Engineer: The target is a RelE/ParE family toxin, from a type II toxin-antitoxin system in Burkholderiales.
Target sequence: MHTSGPHITTLKRLPRFERDYKSLSSKLQQAVAAAVADLMKHPIPNSRRLHSLRGHRNPKIFTIDVMSNHAYKISFEIDGETAILRRVATHKHIDDAP
The binder is a nanobody, and it is the first template.
Starting binder sequence: EVQLQASGGGLVQAGGSLRLSCAASRSISDFFVVGWYRQAPGKQRELVASITRFGMIVYPDSVKGRFAISRDNAENTVYLQMNSLKPEDTAVYYCNTEDEDGRSFWGQGTQVTVSS

Predicted complex (target, then binder):
């Protein structure tokens, strides 16, 4: 049995992520914290729809969904076993400026 | 530069509780993320709880529902309440902070040993 996908044991955050988080409603903040916790599962749950963003290779930028309606996403980089959280925003904002 | 001092470890029977403390030499509320990590022999260091200056709290599944991180800004101290302890929680526990530049600072570890 083998598990594919990243194995995240450490979290880092860009200042932009913390500002984005601060601006969210309490309910969205709870959803974000749950999504971030799911990054540390191996494998990351399929419901989070982990994938890399097209056109972003240096560094590669990945996203996961915050909510089941797919309205909000978290963008992050992976460096070894570290996820570096970049932004949390609407799907369209993440696509435009991850 | 911040200095961190973790304490509160010890030997406890399975099902028991411990409370770890991490005292910081500077205010923890303004510029830092504080986390607790643990490392068992032969294993990689792993996050067990974090709290940011804006209040985001994260737990991995292995401890969710059993561990609770909290902070006391007046005392510049972060706590880890550890309940329903299991032998697999045995590890050296470290507190950690990050500055705005992403640099990590680590305290001395405190040993937690959970016997069956």
């Amino acid at each position: 049995m083998h598990t594919s996908g990243p194995h995240i044991t450490t979290l880092k955050r860009l200042p932009r992520f913390e500002r984005d988080y601060k601006s969210l409603s309490s309910k969205l903040q709870q959803a974000v914290a749950a999504a971030v916790a799911d990054l540390m599962k191996h494998p990351i749950p399929n419901s989070r729809r982990l994938h890399s963003l097209r056109g972003h290779r240096n560094p590669k930028i990945f996203t996961i969904d915050v909510m089941s309606n797919h309205a909000y996403k978290i963008s992050f980089e992976i460096d070894g076993e570290t996820a570096i959280l970049r932004r949390v925003a609407t799907h369209k904002h993440i696509d435009d400026a991850p | 530069e911040v200095q961190l001092q973790a304490s509160g470890g010890g030997l406890v029977q399975a099902g028991g509780s411990l409370r770890l403390s991490c005292a910081a030499s500077r205010s923890i509320s303004d510029f830092f993320v504080v986390g607790w990590y643990r490392q068992a022999p032969g294993k990689q260091r792993e996050l067990v709880a974090s709290i940011t200056r804006f209040g985001m709290i994260v737990y991995p599944d292995s401890v969710k529902g059993r561990f609770a991180i909290s902070r006391d800004n007046a005392e510049n101290t972060v706590y880890l309440q550890m309940n329903s302890l299991k032998p697999e929680d045995t590890a050296v526990y470290y507190c950690n902070t990050e500055d705005e530049d992403g640099r990590s600072f680590w305290g001395q570890g405190t040993q937690v040993t959970v016997s069956s």
All structures and binding effects discussed here are computed estimates, and only experiments could confirm them.

Engineer: The first round puts G to A at position 102, in CDR3. What does it do?

Analyst: It is predicted to be tolerated, with affinity about level, so the template stays as it is. Numbering runs sequentially along each chain. The binder's G102 only brushes the target's K12, and A102 does the same. One extra methyl group probably changes little at so light a contact.

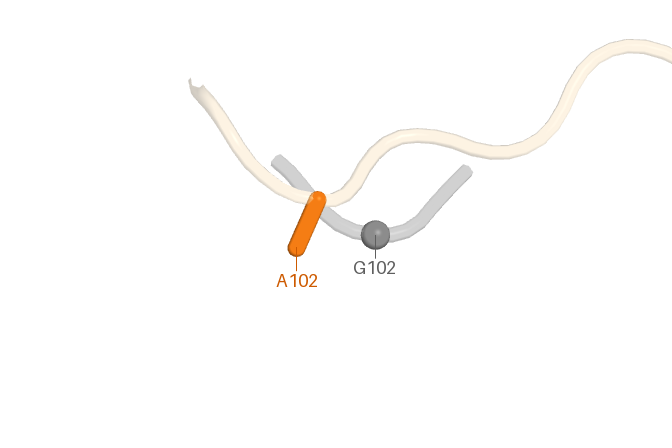
Close-up of G to A at position 102, old side chain in gray and new one in orange, with no target residue close enough to be drawn. Here and below, any dashes link polar atoms that lie close in one sampled model; only those that persist from model to model count as bonds in the text.

Engineer: Next, Y to S at position 59, at the end of CDR2. Does losing the aromatic ring matter?

Analyst: Hardly: the substitution is predicted to be neutral, and the template is kept. Y59 lies at the margin of the interface, lightly touching the target's A37 and M40, and S59 still does. Elsewhere, the binder's Y37 side chain gains a hydrogen bond to the backbone of L11 and R45 gains one from its own backbone to T9, while M56 loses its packing on R13. The ring apparently contributes little here.

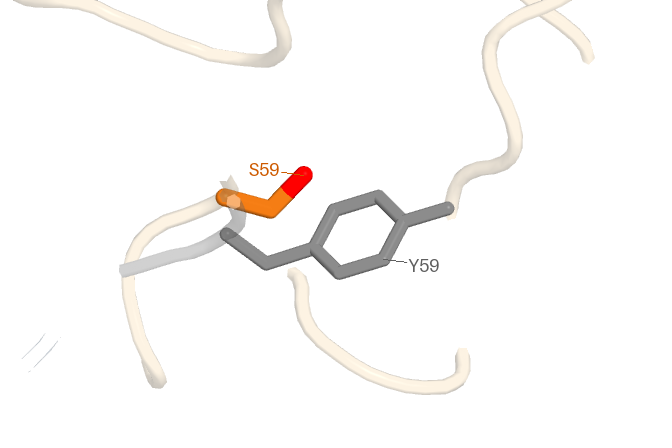
Close-up of Y to S at position 59, with no target residue close enough to be drawn.

Engineer: Now E to F at position 98, in CDR3. How does an aromatic do there?

Analyst: It is predicted to be severely damaging, and the template stands. E98 lightly contacts the target's L11, K12 and R13. With F98, the model finds no binding arrangement it can trust, so no new contacts can be read. A likely reason is charge: E is negative, K12 and R13 are positive, and F offers them nothing equivalent.

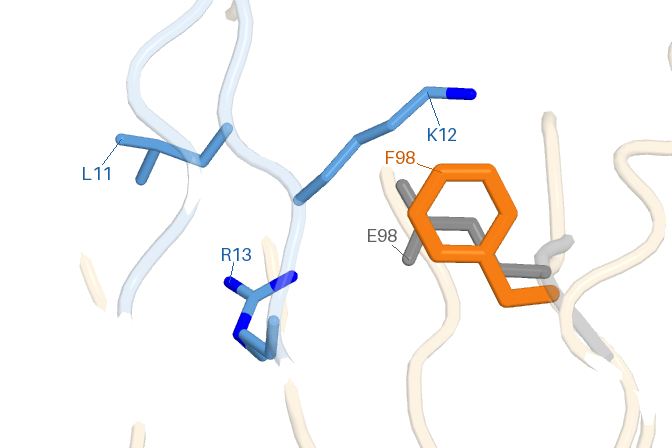
Close-up of E to F at position 98, the variant laid onto the earlier design's pose, with target residues L11, K12 and R13.

Engineer: The same loop has another acid. What about E to M at position 100?

Analyst: This one is predicted to be tolerated, and the template does not change. E100 just reaches the target's P15, and so does M100. Around it, M56 gives up R13 and packs on V36 instead, and D61 loses its packing on K41. P15 is uncharged, which may be why the acid is dispensable here.

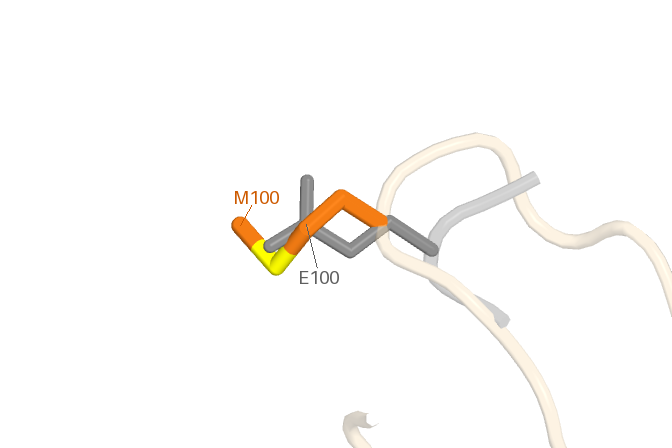
Close-up of E to M at position 100, with no target residue close enough to be drawn.

Engineer: In CDR2, S to R at position 50 brings in a long, charged side chain. What follows?

Analyst: A large predicted loss of affinity, so S50 remains in the template. S50 makes a hydrogen bond to the target's R13. R50 leaves the model without a reliable complex. The probable trouble is a bulky positive charge placed where a small polar group had faced another positive charge.

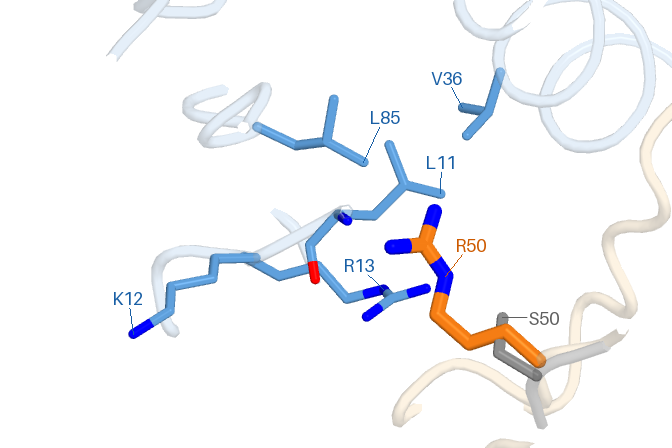
Close-up of S to R at position 50, the variant laid onto the earlier design's pose, with target residues L11, K12, R13, V36 and L85.

Engineer: Further along CDR2, the round tries V to P at position 58.

Analyst: Predicted affinity is far lower, and the template keeps V58. That valine packs against the target's V36 and A37, a greasy patch on a helix. P58 yields no dependable pose. Proline is also nonpolar, so lost greasiness is not the obvious cause; its rigid ring may disturb the local backbone.

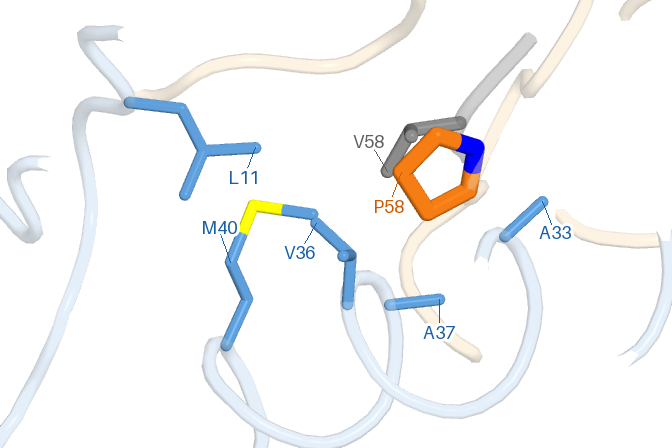
Close-up of V to P at position 58, the variant laid onto the earlier design's pose, with target residues L11, A33, V36, A37 and M40.

Engineer: What about M to Q at position 56, similar in length but polar?

Analyst: That is predicted to be highly damaging, and the template is unchanged. M56 is a central contact, packing on the target's R13, F17, Y21 and A33. For Q56 the model cannot settle on a credible interface. Length is nearly preserved, so the likely problem is a polar amide among largely nonpolar neighbors.

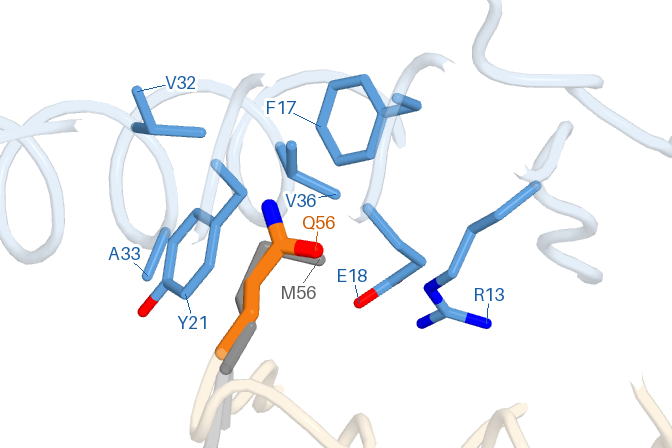
Close-up of M to Q at position 56, the variant laid onto the earlier design's pose, with target residues R13, F17, E18, Y21, V32, A33 and V36.

Engineer: Back to position 58, this time V to F. The residue stays hydrophobic but grows.

Analyst: The prediction is again strongly unfavorable, and V58 stays. The valine's packing on the target's V36 and A37 has no trustworthy counterpart with F58. Here size is the plausible culprit: the ring may be too big for the space a valine fills.

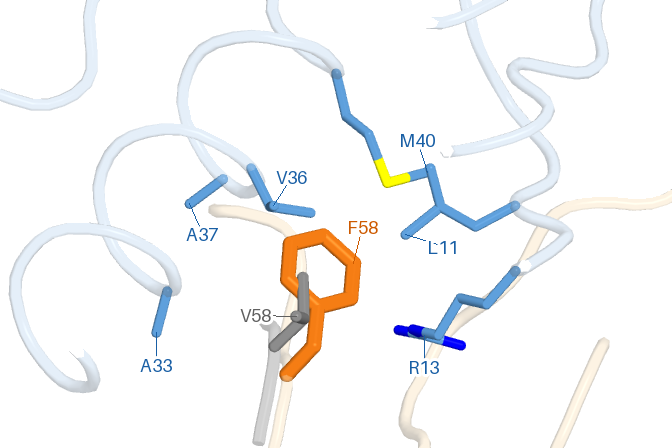
Close-up of V to F at position 58, with target residues L11, R13, A33, V36, A37 and M40.

Engineer: G to T at position 55 comes next, in the same CDR2 loop.

Analyst: It is predicted to be damaging, though less drastically than the last few, and the template holds. G55 merely grazes the target's Y21. T55 gives no pose firm enough to interpret, and so slight a starting contact does not explain the drop.

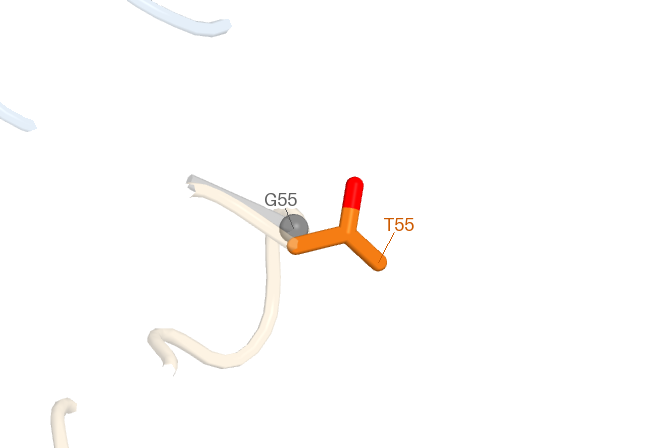
Close-up of G to T at position 55, with no target residue close enough to be drawn.

Engineer: And G to R at that same position 55, which is larger still?

Analyst: That is predicted to be tolerated, with no real change in affinity, and the template remains. R55 skims the target's Y21 much as G55 does, while M56 shifts its packing from R13 to V36. Since R is bigger than T, size alone cannot account for both results, and the contacts do not resolve the difference.

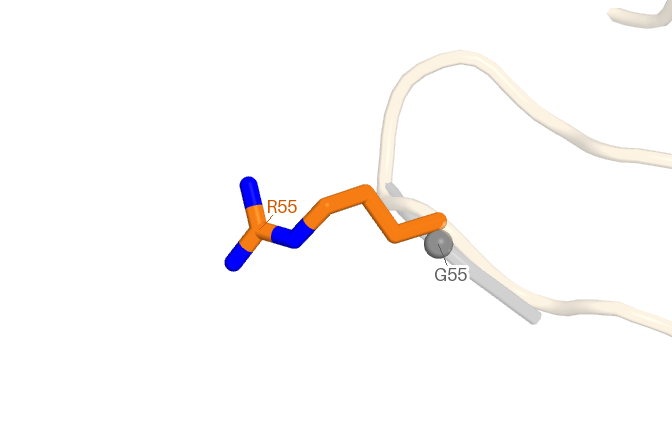
Close-up of G to R at position 55, with no target residue close enough to be drawn.

Engineer: Position 59 returns with Y to F, which removes only the hydroxyl.

Analyst: Predicted affinity is essentially unchanged, and the template carries on as before. F59 keeps the same faint contact with the target's A37 and M40. Together with S59, it suggests that neither the hydroxyl nor the ring of Y59 matters much.

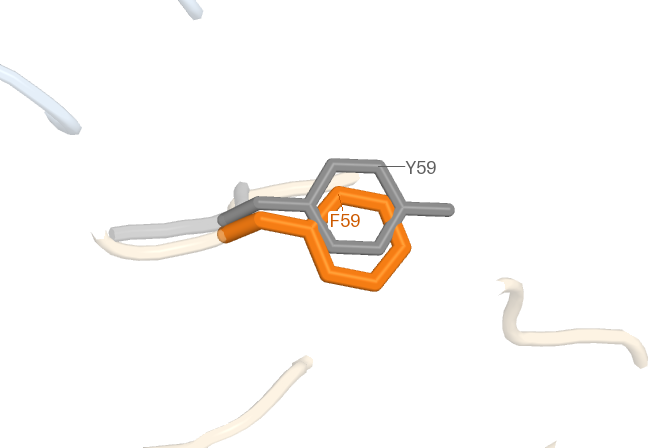
Close-up of Y to F at position 59, with no target residue close enough to be drawn.

Engineer: Position 98 again, with E to V, a smaller hydrophobic than F.

Analyst: It is predicted to be severely damaging, and E98 stays in the template. The acid's light contacts with the target's L11, K12 and R13 are replaced by no interface the model trusts. V and F differ in size but both lack the negative charge, which strengthens the inference that charge is what counts.

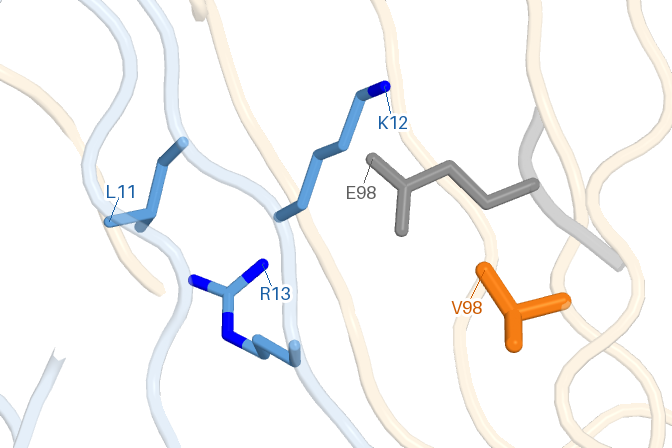
Close-up of E to V at position 98, with target residues L11, K12 and R13.

Engineer: Then M to K at position 56, a long chain ending in a positive charge.

Analyst: A steep fall in affinity is predicted, and the template retains M56. The methionine's packing on the target's R13, F17, Y21 and A33 gives way to an unresolved pose. As with Q56, a polar group probably suits these neighbors badly, and K adds a positive charge near R13.

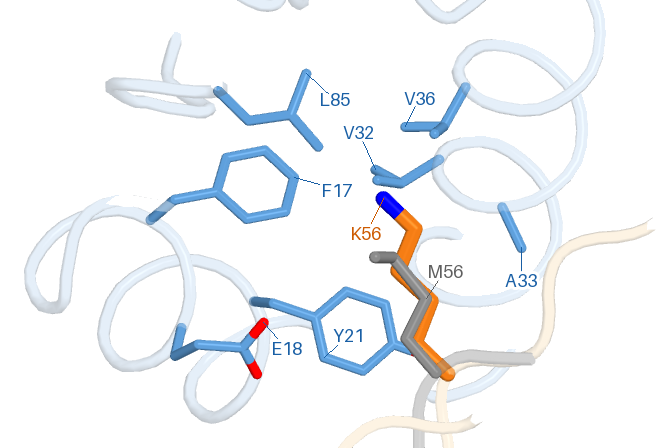
Close-up of M to K at position 56, the variant laid onto the earlier design's pose, with target residues F17, E18, Y21, V32, A33, V36 and L85.

Engineer: T to V at position 52 keeps the shape and drops the hydroxyl. Is that enough to notice?

Analyst: Very much so: it is predicted to be strongly damaging, and the template is not altered. T52 packs on the target's R13 and E18 and hydrogen-bonds to E18. V52 is almost the same size but cannot make that side-chain bond, a likely reason that the model reaches no convincing pose.

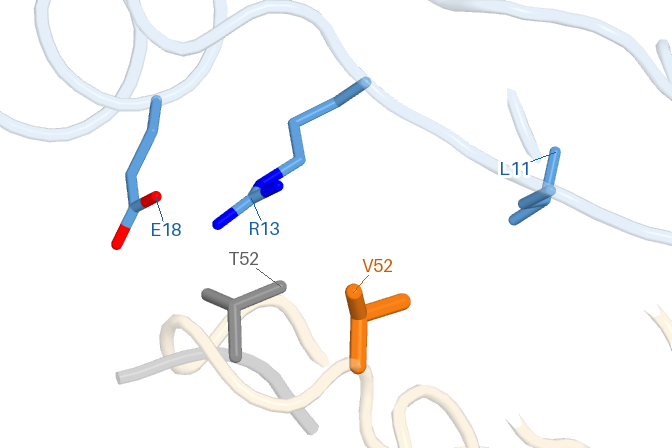
Close-up of T to V at position 52, with target residues L11, R13 and E18.

Engineer: G102 was tried with A. What about G to W at position 102?

Analyst: It is predicted to be damaging, a plain loss rather than an extreme one, and G102 stays. The glycine barely meets the target's K12, and W102 has no confidently placed contacts. Because A102 is tolerated, the bulk of W is the probable problem.

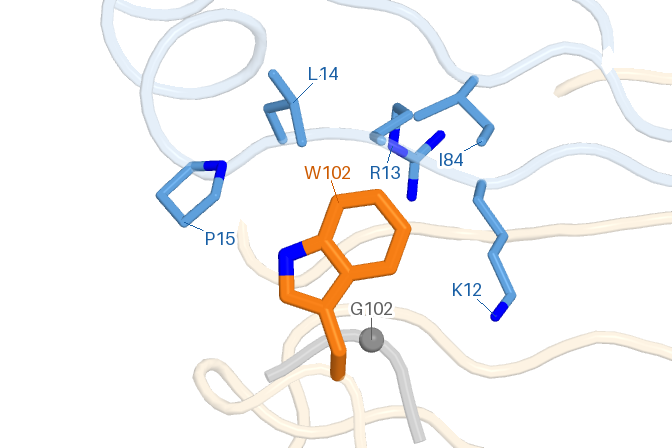
Close-up of G to W at position 102, with target residues K12, R13, L14, P15 and I84.

Engineer: V to S at position 33, in CDR1, swaps a hydrophobic residue for a small polar one.

Analyst: It is predicted to be advantageous, so S33 enters the template. V33 packs on the target's R13, whereas S33 hydrogen-bonds to it. E98 also gains a salt bridge with R13, while S50 loses its hydrogen bond there and M56 its packing. A small polar side chain plausibly suits the charged R13 better than valine does.

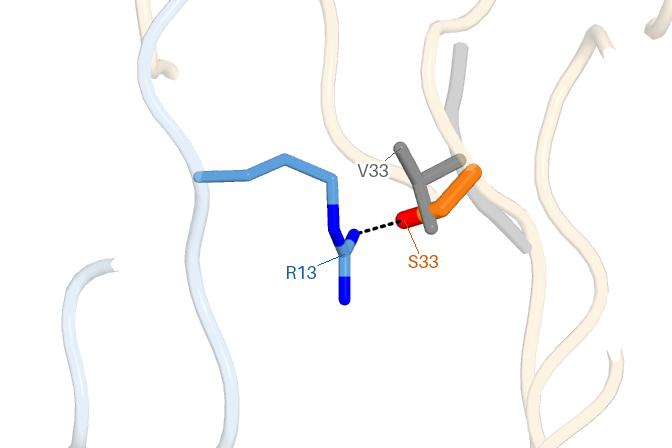
Close-up of V to S at position 33, with target residue R13.

Engineer: With S33 in place, E to P at position 98 is next.

Analyst: Predicted affinity is far lower, and the template with S33 stands. In it, E98 packs on the target's K12 and forms the salt bridge with R13. P98 leaves no pose worth reading. Like F and V, it has no negative charge to offer.

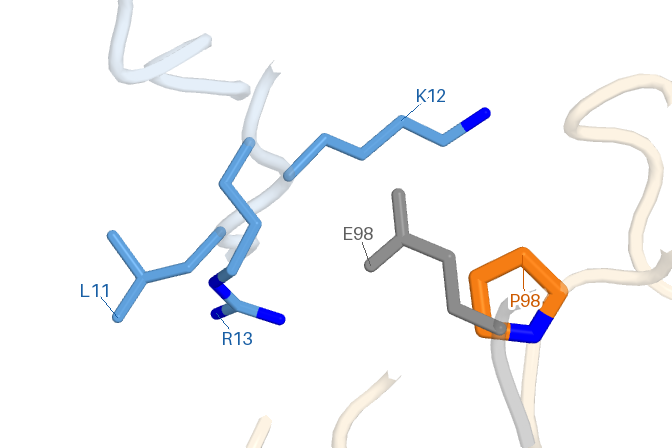
Close-up of E to P at position 98, the variant laid onto the earlier design's pose, with target residues L11, K12 and R13.

Engineer: Now S to F at position 104, at the end of CDR3.

Analyst: It is predicted to be highly advantageous, and F104 joins S33 in the template. S104 scarcely reaches the target's K12, while F104 packs on both T10 and K12. The larger aromatic surface likely helps, even though S33's hydrogen bond to R13 is absent from this model.

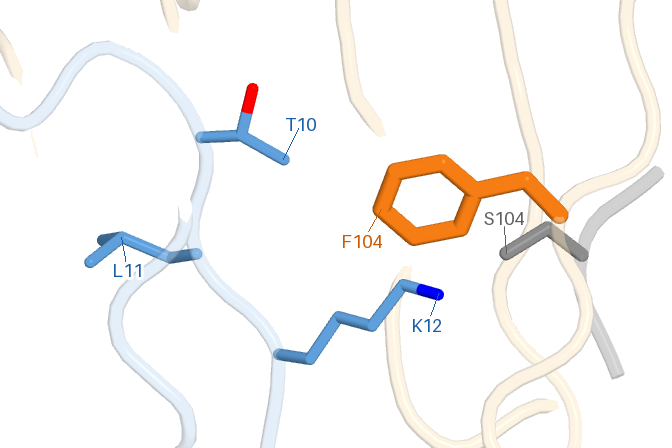
Close-up of S to F at position 104, with target residues T10, L11 and K12.

Engineer: And F to I at position 32, in CDR1?

Analyst: Predicted affinity is higher again, by a clear margin, and I32 is carried forward. Both F32 and I32 pack on the target's R13, P15 and E18, so its own contacts do not explain the gain. Nearby, T52 packs on and hydrogen-bonds to E18, and F54 adds a hydrogen bond from its backbone to E18. These may contribute.

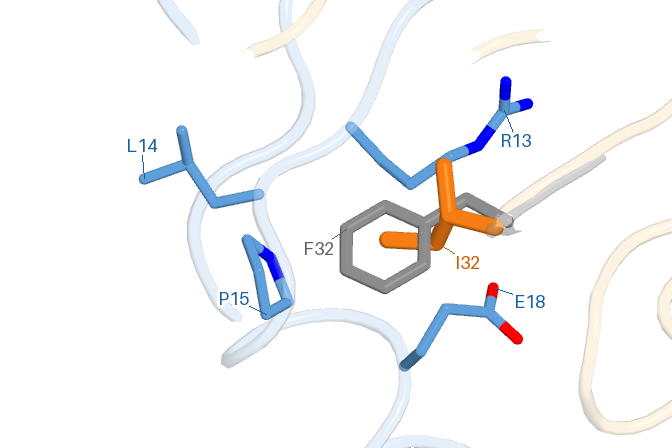
Close-up of F to I at position 32, with target residues R13, L14, P15 and E18.

Engineer: Which design is the overall best, then?

Analyst: The template with S33, F104 and I32 together. Its predicted affinity is far higher than the starting binder's, and its modelled interface is confident.
Final binder sequence: EVQLQASGGGLVQAGGSLRLSCAASRSISDFISVGWYRQAPGKQRELVASITRFGMIVYPDSVKGRFAISRDNAENTVYLQMNSLKPEDTAVYYCNTEDEDGRFFWGQGTQVTVSS

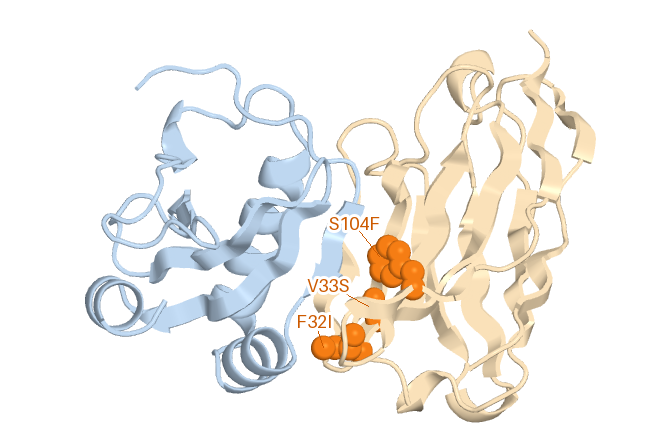
The whole final complex, target in pale blue and binder in pale orange, with the side chains that differ from the start as orange spheres.

Engineer: What does this target want from a binder?

Analyst: The predictions favor matching each part of its surface. Near the positive K12 and R13, keep an acid at position 98: F, V and P all fare badly there. A small polar S at 33 is preferred to V, and R at 50 is best avoided. At 104, a broad aromatic over T10 and K12 is favored over S.

By E18, position 52 wants T with its hydroxyl, not V. I at 32 is preferred to F, for reasons that remain unclear. Against the greasy helix surface, 56 calls for M rather than polar Q or charged K, and 58 for a compact V rather than P or F.

Positions 59 and 100 look permissive in the substitutions tried. Position 102 accepts A but not W, so bulk is a risk there. Position 55 accepts R but not T, which leaves no simple rule. L47's backbone hydrogen bond with T9 and D61's salt bridge with K41 also appear in the final model, but no round tests either residue directly.